User: What surface does this 68-residue minibinder cover on its target, a cyclophilin TM1367-like domain-containing protein from Candidatus Bathyarchaeota?

Target: MAGPEGGHGGRRGREDRQIRSGPALGGARLSGGISKTPIRIRVAGLGEAEGEFVRFYAPLTVETLLRGLPLEGRAHPTRGGCSFIVGIKRGEEKSVRKVEAGTIAYWPMGDALCIFHSPASTYSPVNRVGRVTKNLDLIKGITSGARISIERL

Starting binder: MEEEEKKEKLFRELEIMLKTKIEQYREKGLSEEIIRYMAEAIVYTEFFKNKLDIPEDVVKRFVDKLLQ

Predicted structure:
Amino acid sequence: MAGPEGGHGGRRGREDRQIRSGPALGGARLSGGISKTPIRIRVAGLGEAEGEFVRFYAPLTVETLLRGLPLEGRAHPTRGGCSFIVGIKRGEEKSVRKVEAGTIAYWPMGDALCIFHSPASTYSPVNRVGRVTKNLDLIKGITSGARISIERL
Amino acid sequence: MEEEEKKEKLFRELEIMLKTKIEQYREKGLSEEIIRYMAEAIVYTEFFKNKLDIPEDVVKRFVDKLLQ
């Protein structure tokens, strides 16, 4: 199977760090303190899932994606997930070749955003940019050419 | 005429662009499987940009022709 997946399952147990929300702590908002941005994933005719972009995974890549929201395209499934071209033309940033189920990653080779429903070894390095937080099973149902969008919650 | 002519033009443009990309990918040593995946993704994307729908079987046949 082709696409961002190059083999079998990836590693698990990756630490999940979250900057604590604390705008009420002393009344001041921490500059640059928000590291996670909730998003909605919509697949026409199939349903919705939720996730988040996580800035510290790949700060520049995530910032570029955030500025481009909402993102839309036609999904193209592969073993372990799906992808759609986003056109941001960025290079590798803290890239990996193994991802766990629920990973959202940018794939520089295909200039595409990928959403993995299963662990995968990618064909070439990908920048993790987020994770699916609700209804991951939706991604398993995506057929070739399905209309997909990502929007800020 | 309008939509069909638009699709025909797009297919001609895609044929030229993808033949070049496929050649470049092969020179880089990419697997045929990944080249097919990327070519199919590009076809879907360009049709989407032009507000045109395209059935999966048509995408596969078009890319099959280019890969031969």

Expert: It covers a surface made mostly of strands, including target Glu72 to Arg74, His76 to Thr78, Ser83, Ile85 and Trp107, along with helical Met109 and loop residues Tyr123 and Ser144. The binder's second helix makes most of the contacts. Every structure and outcome discussed here comes from computational prediction, not measurement. Each trial modifies the baseline, the best design so far, beginning with the starting binder.

User: What do p.Ile42Phe and p.Glu56Ala do to the binder?

Expert: Predicted binding is essentially unchanged, so neither substitution is kept. Binder position 42 only grazes target Ile85 with either side chain. In the third helix, Ala56 retains little of Glu56's contact with target Ser144, which suggests that contact contributes little.

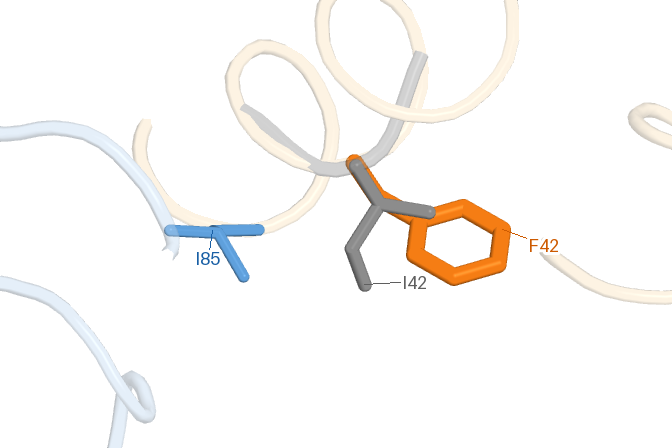
Binder p.Ile42Phe beside target Ile85, with the old side chain gray, the new one orange and the target blue. Dashes in these pictures mark polar contacts in a single prediction; some don't hold up in repeat predictions, and the text doesn't count them.

User: What about p.Leu30Ile with p.Phe48Asn?

Expert: Predicted affinity falls sharply, and the binder cannot be placed reliably. Its Leu30 normally rests against target Met109 and Tyr123, while its Phe48 covers target Glu72, Gly73 and Arg74. A small, polar asparagine probably cannot replace that broad ring, although either substitution could be responsible.

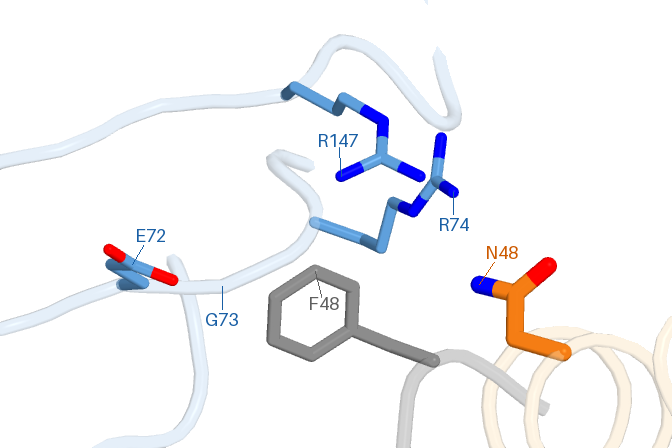
Binder p.Phe48Asn near target Glu72, Gly73, Arg74 and Arg147.

User: And p.Tyr37Phe with p.Phe48Met?

Expert: This pair is expected to hurt badly, leaving no dependable binding position. Binder Tyr37 lies against target His76, Pro77, Thr78 and Trp107, and hydrogen-bonds to Ser83 and the His76 backbone. Phenylalanine lacks the hydroxyl for such bonds, and methionine lacks Phe48's flat ring, so staying hydrophobic seems insufficient at one or both positions.

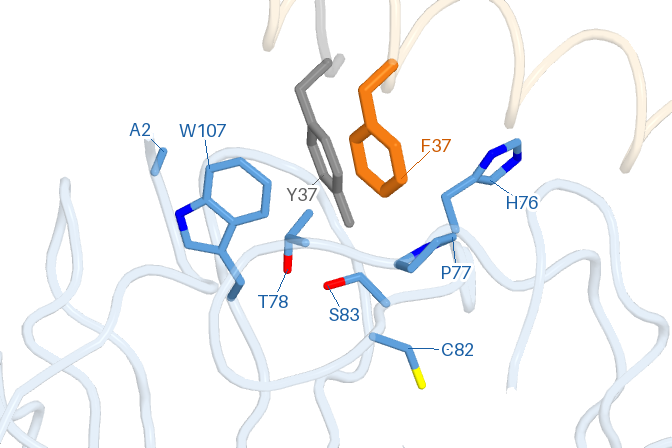
Binder p.Tyr37Phe near target His76, Pro77, Thr78, Ser83 and Trp107.

User: What if p.Phe48Asn comes with p.Asp53Pro?

Expert: The modelled interface deteriorates severely, and the binder's placement becomes uncertain. Besides losing the Phe48 ring, the binder loses the negative charge with which its loop residue Asp53 forms a salt bridge to target Arg74. Both residues engage that arginine, so the losses may compound.

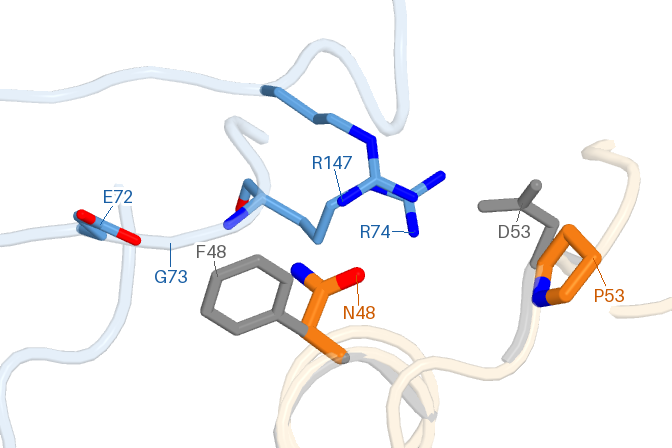
Binder p.Phe48Asn and p.Asp53Pro, overlaid on the baseline pose, near target Glu72, Gly73, Arg74 and Arg147.

User: How do p.Tyr37Met and p.Tyr44Phe fare?

Expert: Predicted binding is greatly reduced, with no trustworthy arrangement of the complex. Methionine supplies neither the ring nor the hydroxyl of binder Tyr37. Binder Tyr44, which lies against target Arg74, Ser144 and Gly145, loses only its hydroxyl, but this trial cannot separate the effects.

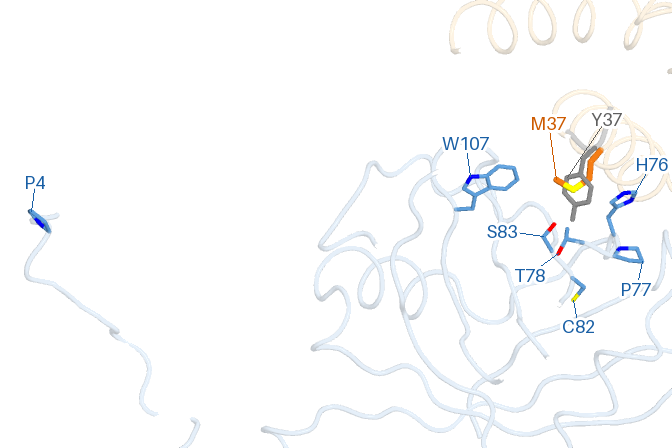
Binder p.Tyr37Met near target His76, Pro77, Thr78, Ser83 and Trp107.

User: What follows from p.Glu33Arg and p.Glu40His?

Expert: Predicted affinity drops steeply, and the new contacts cannot be trusted. Binder Glu33 has no consistent target partner, whereas Glu40 touches and hydrogen-bonds to target His76. Disturbing that pairing is the more direct explanation, though the charge reversal at position 33 may also matter.

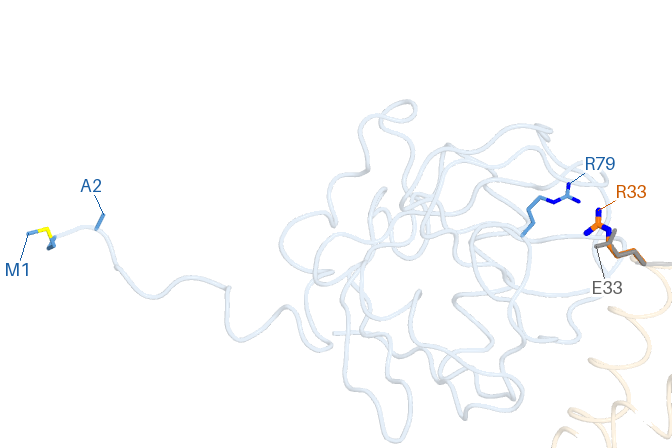
Binder p.Glu33Arg near target Met1, Ala2 and Arg79.

User: What about p.Met38Lys with p.Asp53Glu?

Expert: They are expected to hurt greatly, and the binder finds no convincing position. Its Met38 normally nestles against target Trp107 and Met109, a hydrophobic setting unsuited to charged lysine. Glu53 preserves the acid, so lysine is the likelier cause.

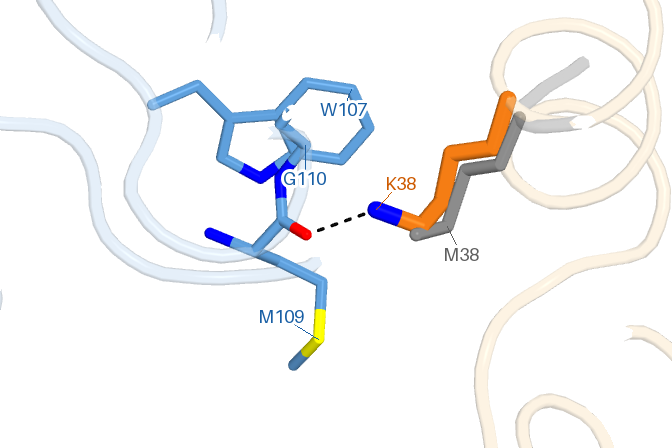
Binder p.Met38Lys near target Trp107, Met109 and Gly110.

User: And p.Ile34Lys with p.Leu52Met?

Expert: The modelled interface deteriorates drastically, leaving the geometry in doubt. Binder Ile34 sits against the rings of target Trp107 and Tyr123, while binder Leu52 only brushes target Arg74. Bringing a charge into that nonpolar contact plausibly does more of the damage.

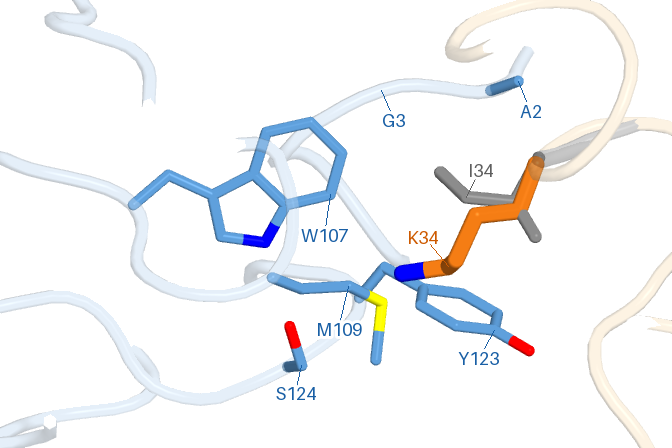
Binder p.Ile34Lys, overlaid on the baseline pose, near target Trp107, Met109 and Tyr123.

User: What happens with p.Tyr37Lys and p.Phe48Ala?

Expert: Predicted binding is far weaker, and no reliable complex emerges. The binder gives up aromatic contacts with both the target's His76 region and its Glu72 to Arg74 stretch. Flexible lysine and tiny alanine are unlikely to reproduce them.

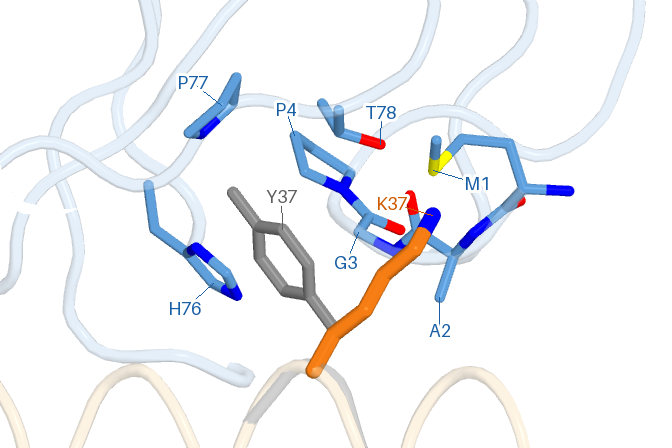
Binder p.Tyr37Lys, overlaid on the baseline pose, near target His76, Pro77 and Thr78.

User: How about p.Leu30Val and p.Met38Ser?

Expert: Predicted affinity falls a long way, with the binder's position unresolved. Both substitutions shorten side chains that meet target Met109, and serine is also polar. Together they probably leave the target's hydrophobic patch poorly covered.

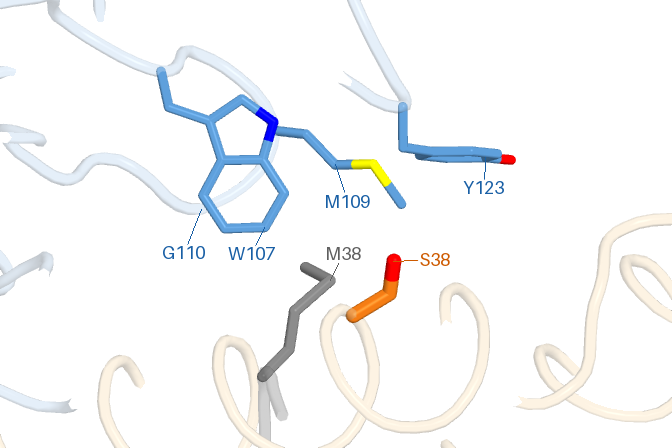
Binder p.Met38Ser near target Trp107, Met109, Gly110 and Tyr123.

User: What do p.Glu40Asp and p.Asp53Leu give?

Expert: Predicted binding is sharply reduced, and the placement is unreliable. Binder Asp40 keeps its charge but may be too short to reach target His76. Binder Leu53 cannot form the salt bridge to target Arg74. Either loss could matter.

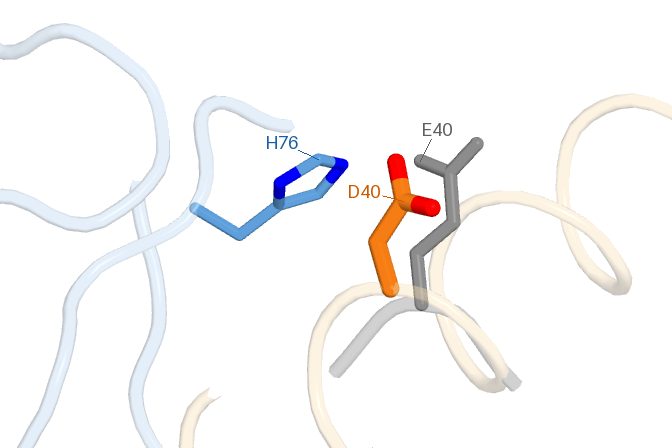
Binder p.Glu40Asp beside target His76.

User: And p.Leu30Tyr with p.Ala41Leu?

Expert: This combination is expected to hurt severely. Yet binder Tyr30 still meets target Met109 and Tyr123, Leu41 adds target Ser83 to alanine's contact with target Ile85, and binder Ile34 gains target Met109. These contacts do not explain the loss.

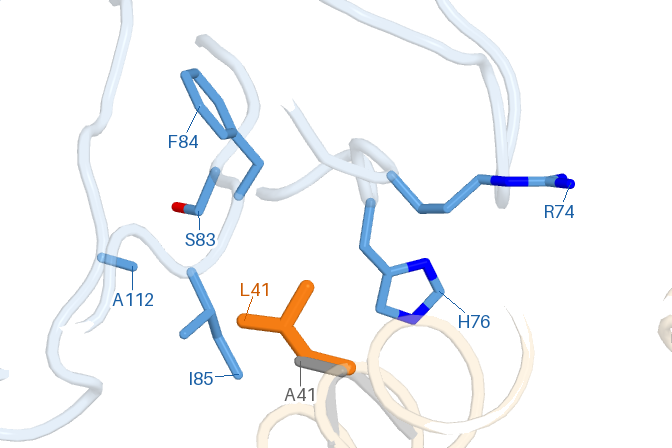
Binder p.Ala41Leu near target His76, Ser83, Phe84 and Ile85.

User: What if p.Glu40Asp is paired with p.Tyr44Phe?

Expert: Predicted affinity falls heavily, without a credible bound arrangement. Both changes are conservative: one shortens the acid facing target His76, and the other removes a hydroxyl from the ring against target Arg74, Ser144 and Gly145. Reach, the hydroxyl or both appear important.

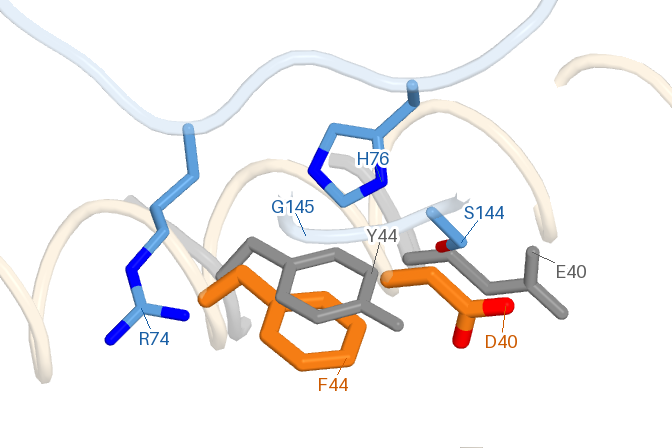
Binder p.Tyr44Phe and p.Glu40Asp near target Arg74, His76, Ser144 and Gly145.

User: What comes of p.Tyr37Ser and p.Glu56Ile?

Expert: The modelled interface deteriorates greatly and is no longer well defined. Serine has a hydroxyl but probably cannot reach Tyr37's partners, target His76 and Ser83. Binder position 56, beside target Ser144, tolerates alanine in the first trial, so suspicion falls mainly on position 37.

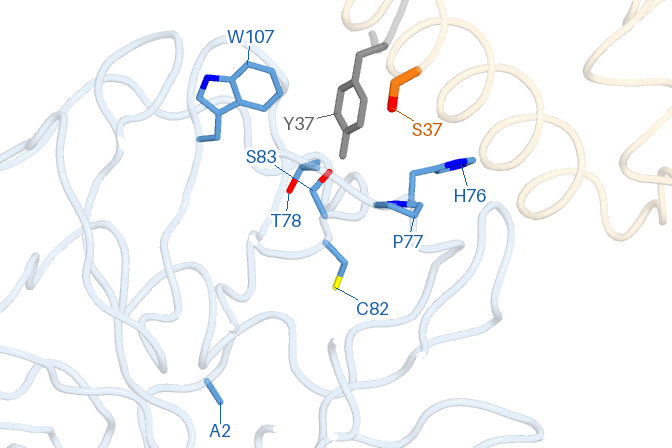
Binder p.Tyr37Ser near target His76, Pro77, Thr78, Ser83 and Trp107.

User: And p.Tyr37Gln with p.Leu52Gln?

Expert: Predicted binding is much reduced, with no dependable placement, so the starting binder remains the baseline. Glutamine can form hydrogen bonds but offers no ring to target Pro77 and Trp107. Since binder Leu52 only skims target Arg74, losing Tyr37 again seems the likelier cause.

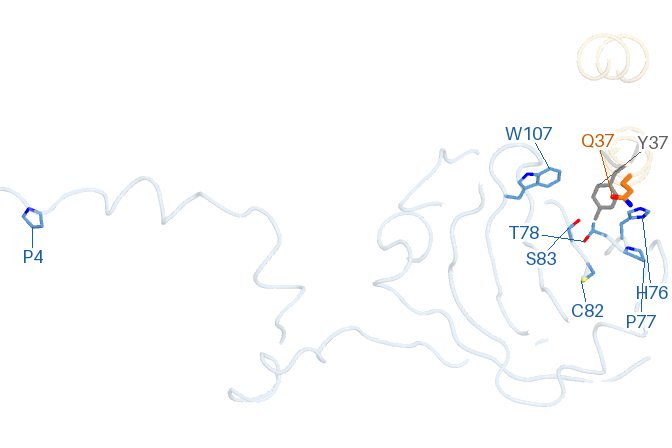
Binder p.Tyr37Gln near target His76, Pro77, Thr78, Ser83 and Trp107.

User: What about p.Asp53Glu with p.Glu56Pro?

Expert: Predicted affinity rises, and both substitutions enter the baseline. Binder Glu53 keeps the salt bridge to target Arg74 and adds one to Arg147, plausibly through its longer reach. Binder Pro56 still meets target Ser144 and may stiffen the beginning of the third helix. The binder also shifts, bringing its Tyr44 against target His76. Neither substitution earns sole credit, but the result supports blaming lysine for the loss with p.Met38Lys and p.Asp53Glu.

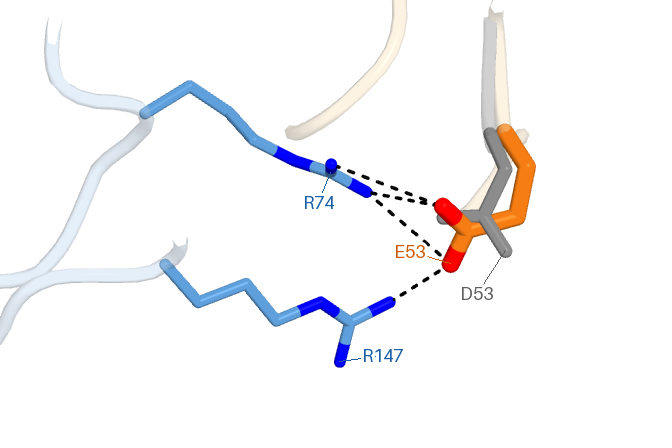
Binder p.Asp53Glu near target Arg74 and Arg147.

User: How do p.Glu33Asp and p.Ala41Leu fare on that baseline?

Expert: The modelled interface improves, and both are carried forward. Where Ala41 meets only target Ile85, binder Leu41 also reaches target His76 and Ser83, probably filling spare room. Binder Asp33 merely brushes target Met1, while binder Ser31 and Tyr37 settle against target Tyr123 and Ser83, respectively. Leucine looks like the main contributor, though it is not isolated. The loss when it accompanies p.Leu30Tyr may therefore reflect that tyrosine or the different baseline.

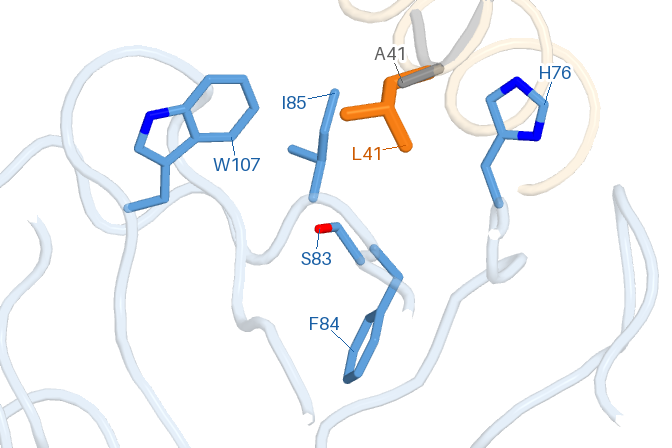
Binder p.Ala41Leu near target His76, Ser83, Phe84, Ile85 and Trp107.

User: What do p.Phe11Leu and p.Tyr25Gln do?

Expert: Predicted binding is about the same, and the baseline stays. Both positions lie in the binder's first helix and have no consistent contact with the target before or after, which fits the neutral outcome.

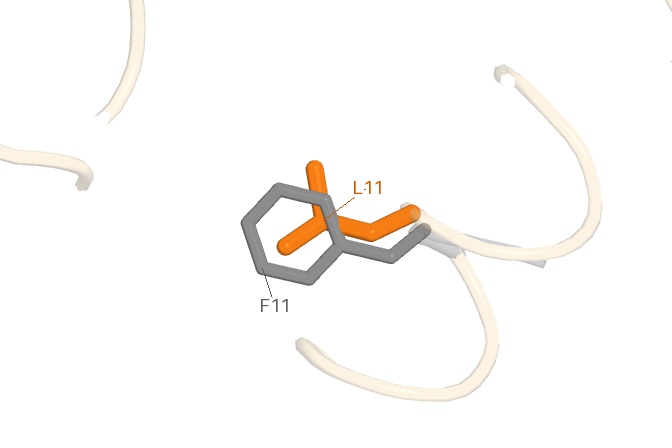
Binder p.Phe11Leu, with no target residue close enough to draw.

User: And p.Leu30Val with p.Asp64Ser?

Expert: Predicted affinity holds roughly steady, so neither is adopted. Binder Val30 keeps target Tyr123 but loses Met109, and binder Ser31 fits less closely against Tyr123. Position 64, in the third helix, makes no lasting target contact either way. Valine's tolerance here points to serine as the problem when p.Leu30Val accompanies p.Met38Ser, although the baselines differ.

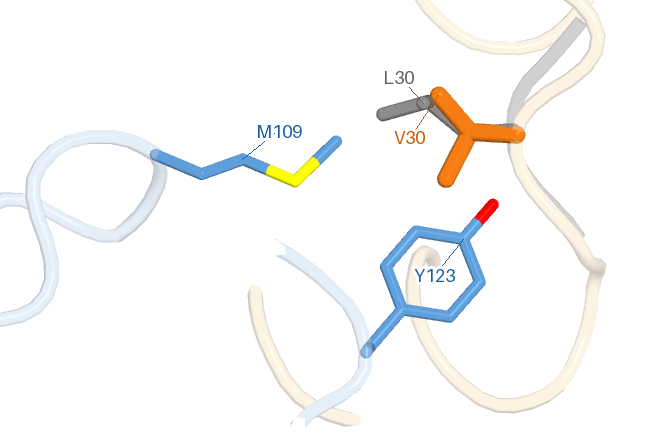
Binder p.Leu30Val near target Met109 and Tyr123.

User: Which design is best overall?

Expert: It is the one carrying p.Glu33Asp, p.Ala41Leu, p.Asp53Glu and p.Glu56Pro. Its predicted binding is greatly improved over the start, and its interface is modelled with confidence.

Final binder: MEEEEKKEKLFRELEIMLKTKIEQYREKGLSEDIIRYMAELIVYTEFFKNKLEIPPDVVKRFVDKLLQ

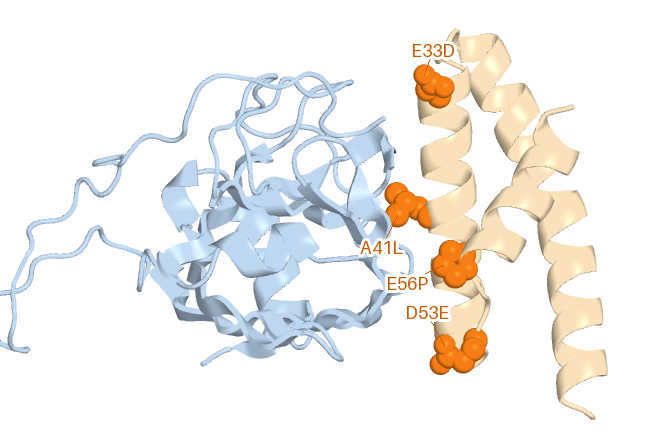
The final complex, with the target pale blue, the binder pale orange and side chains that differ from the start as orange spheres.

User: What does this target want from a binder?

Expert: The predictions favor a helix that combines hydrophobic coverage with well-placed polar groups, though paired substitutions make each position's role an inference. Binder Tyr37 appears central, offering a ring to the target's His76 to Thr78 stretch and Trp107, plus hydrogen bonds to His76 and Ser83. Every variant replacing it has far weaker predicted binding. Nonpolar binder Ile34 and Met38 suit the patch of target Trp107, Met109 and Tyr123, where binder position 30 accepts leucine or, in the final design, valine. Binder Leu41 and Thr45 cover target Ile85.

Farther along, the predictions favor keeping binder Glu40 against target His76, and aromatic Tyr44 and Phe48 around target Arg74. They also favor glutamate at binder position 53 together with proline at 56. That glutamate's salt bridge to target Arg74 persists in the final design, whereas the one to Arg147 does not.

The changes to avoid are lysine or small polar residues against the hydrophobic patch, loss of the rings at binder positions 37 and 48, and loss of the acids at 40 and 53. Even conservative changes call for caution, since shortening Glu40 while removing Tyr44's hydroxyl is expected to hurt badly.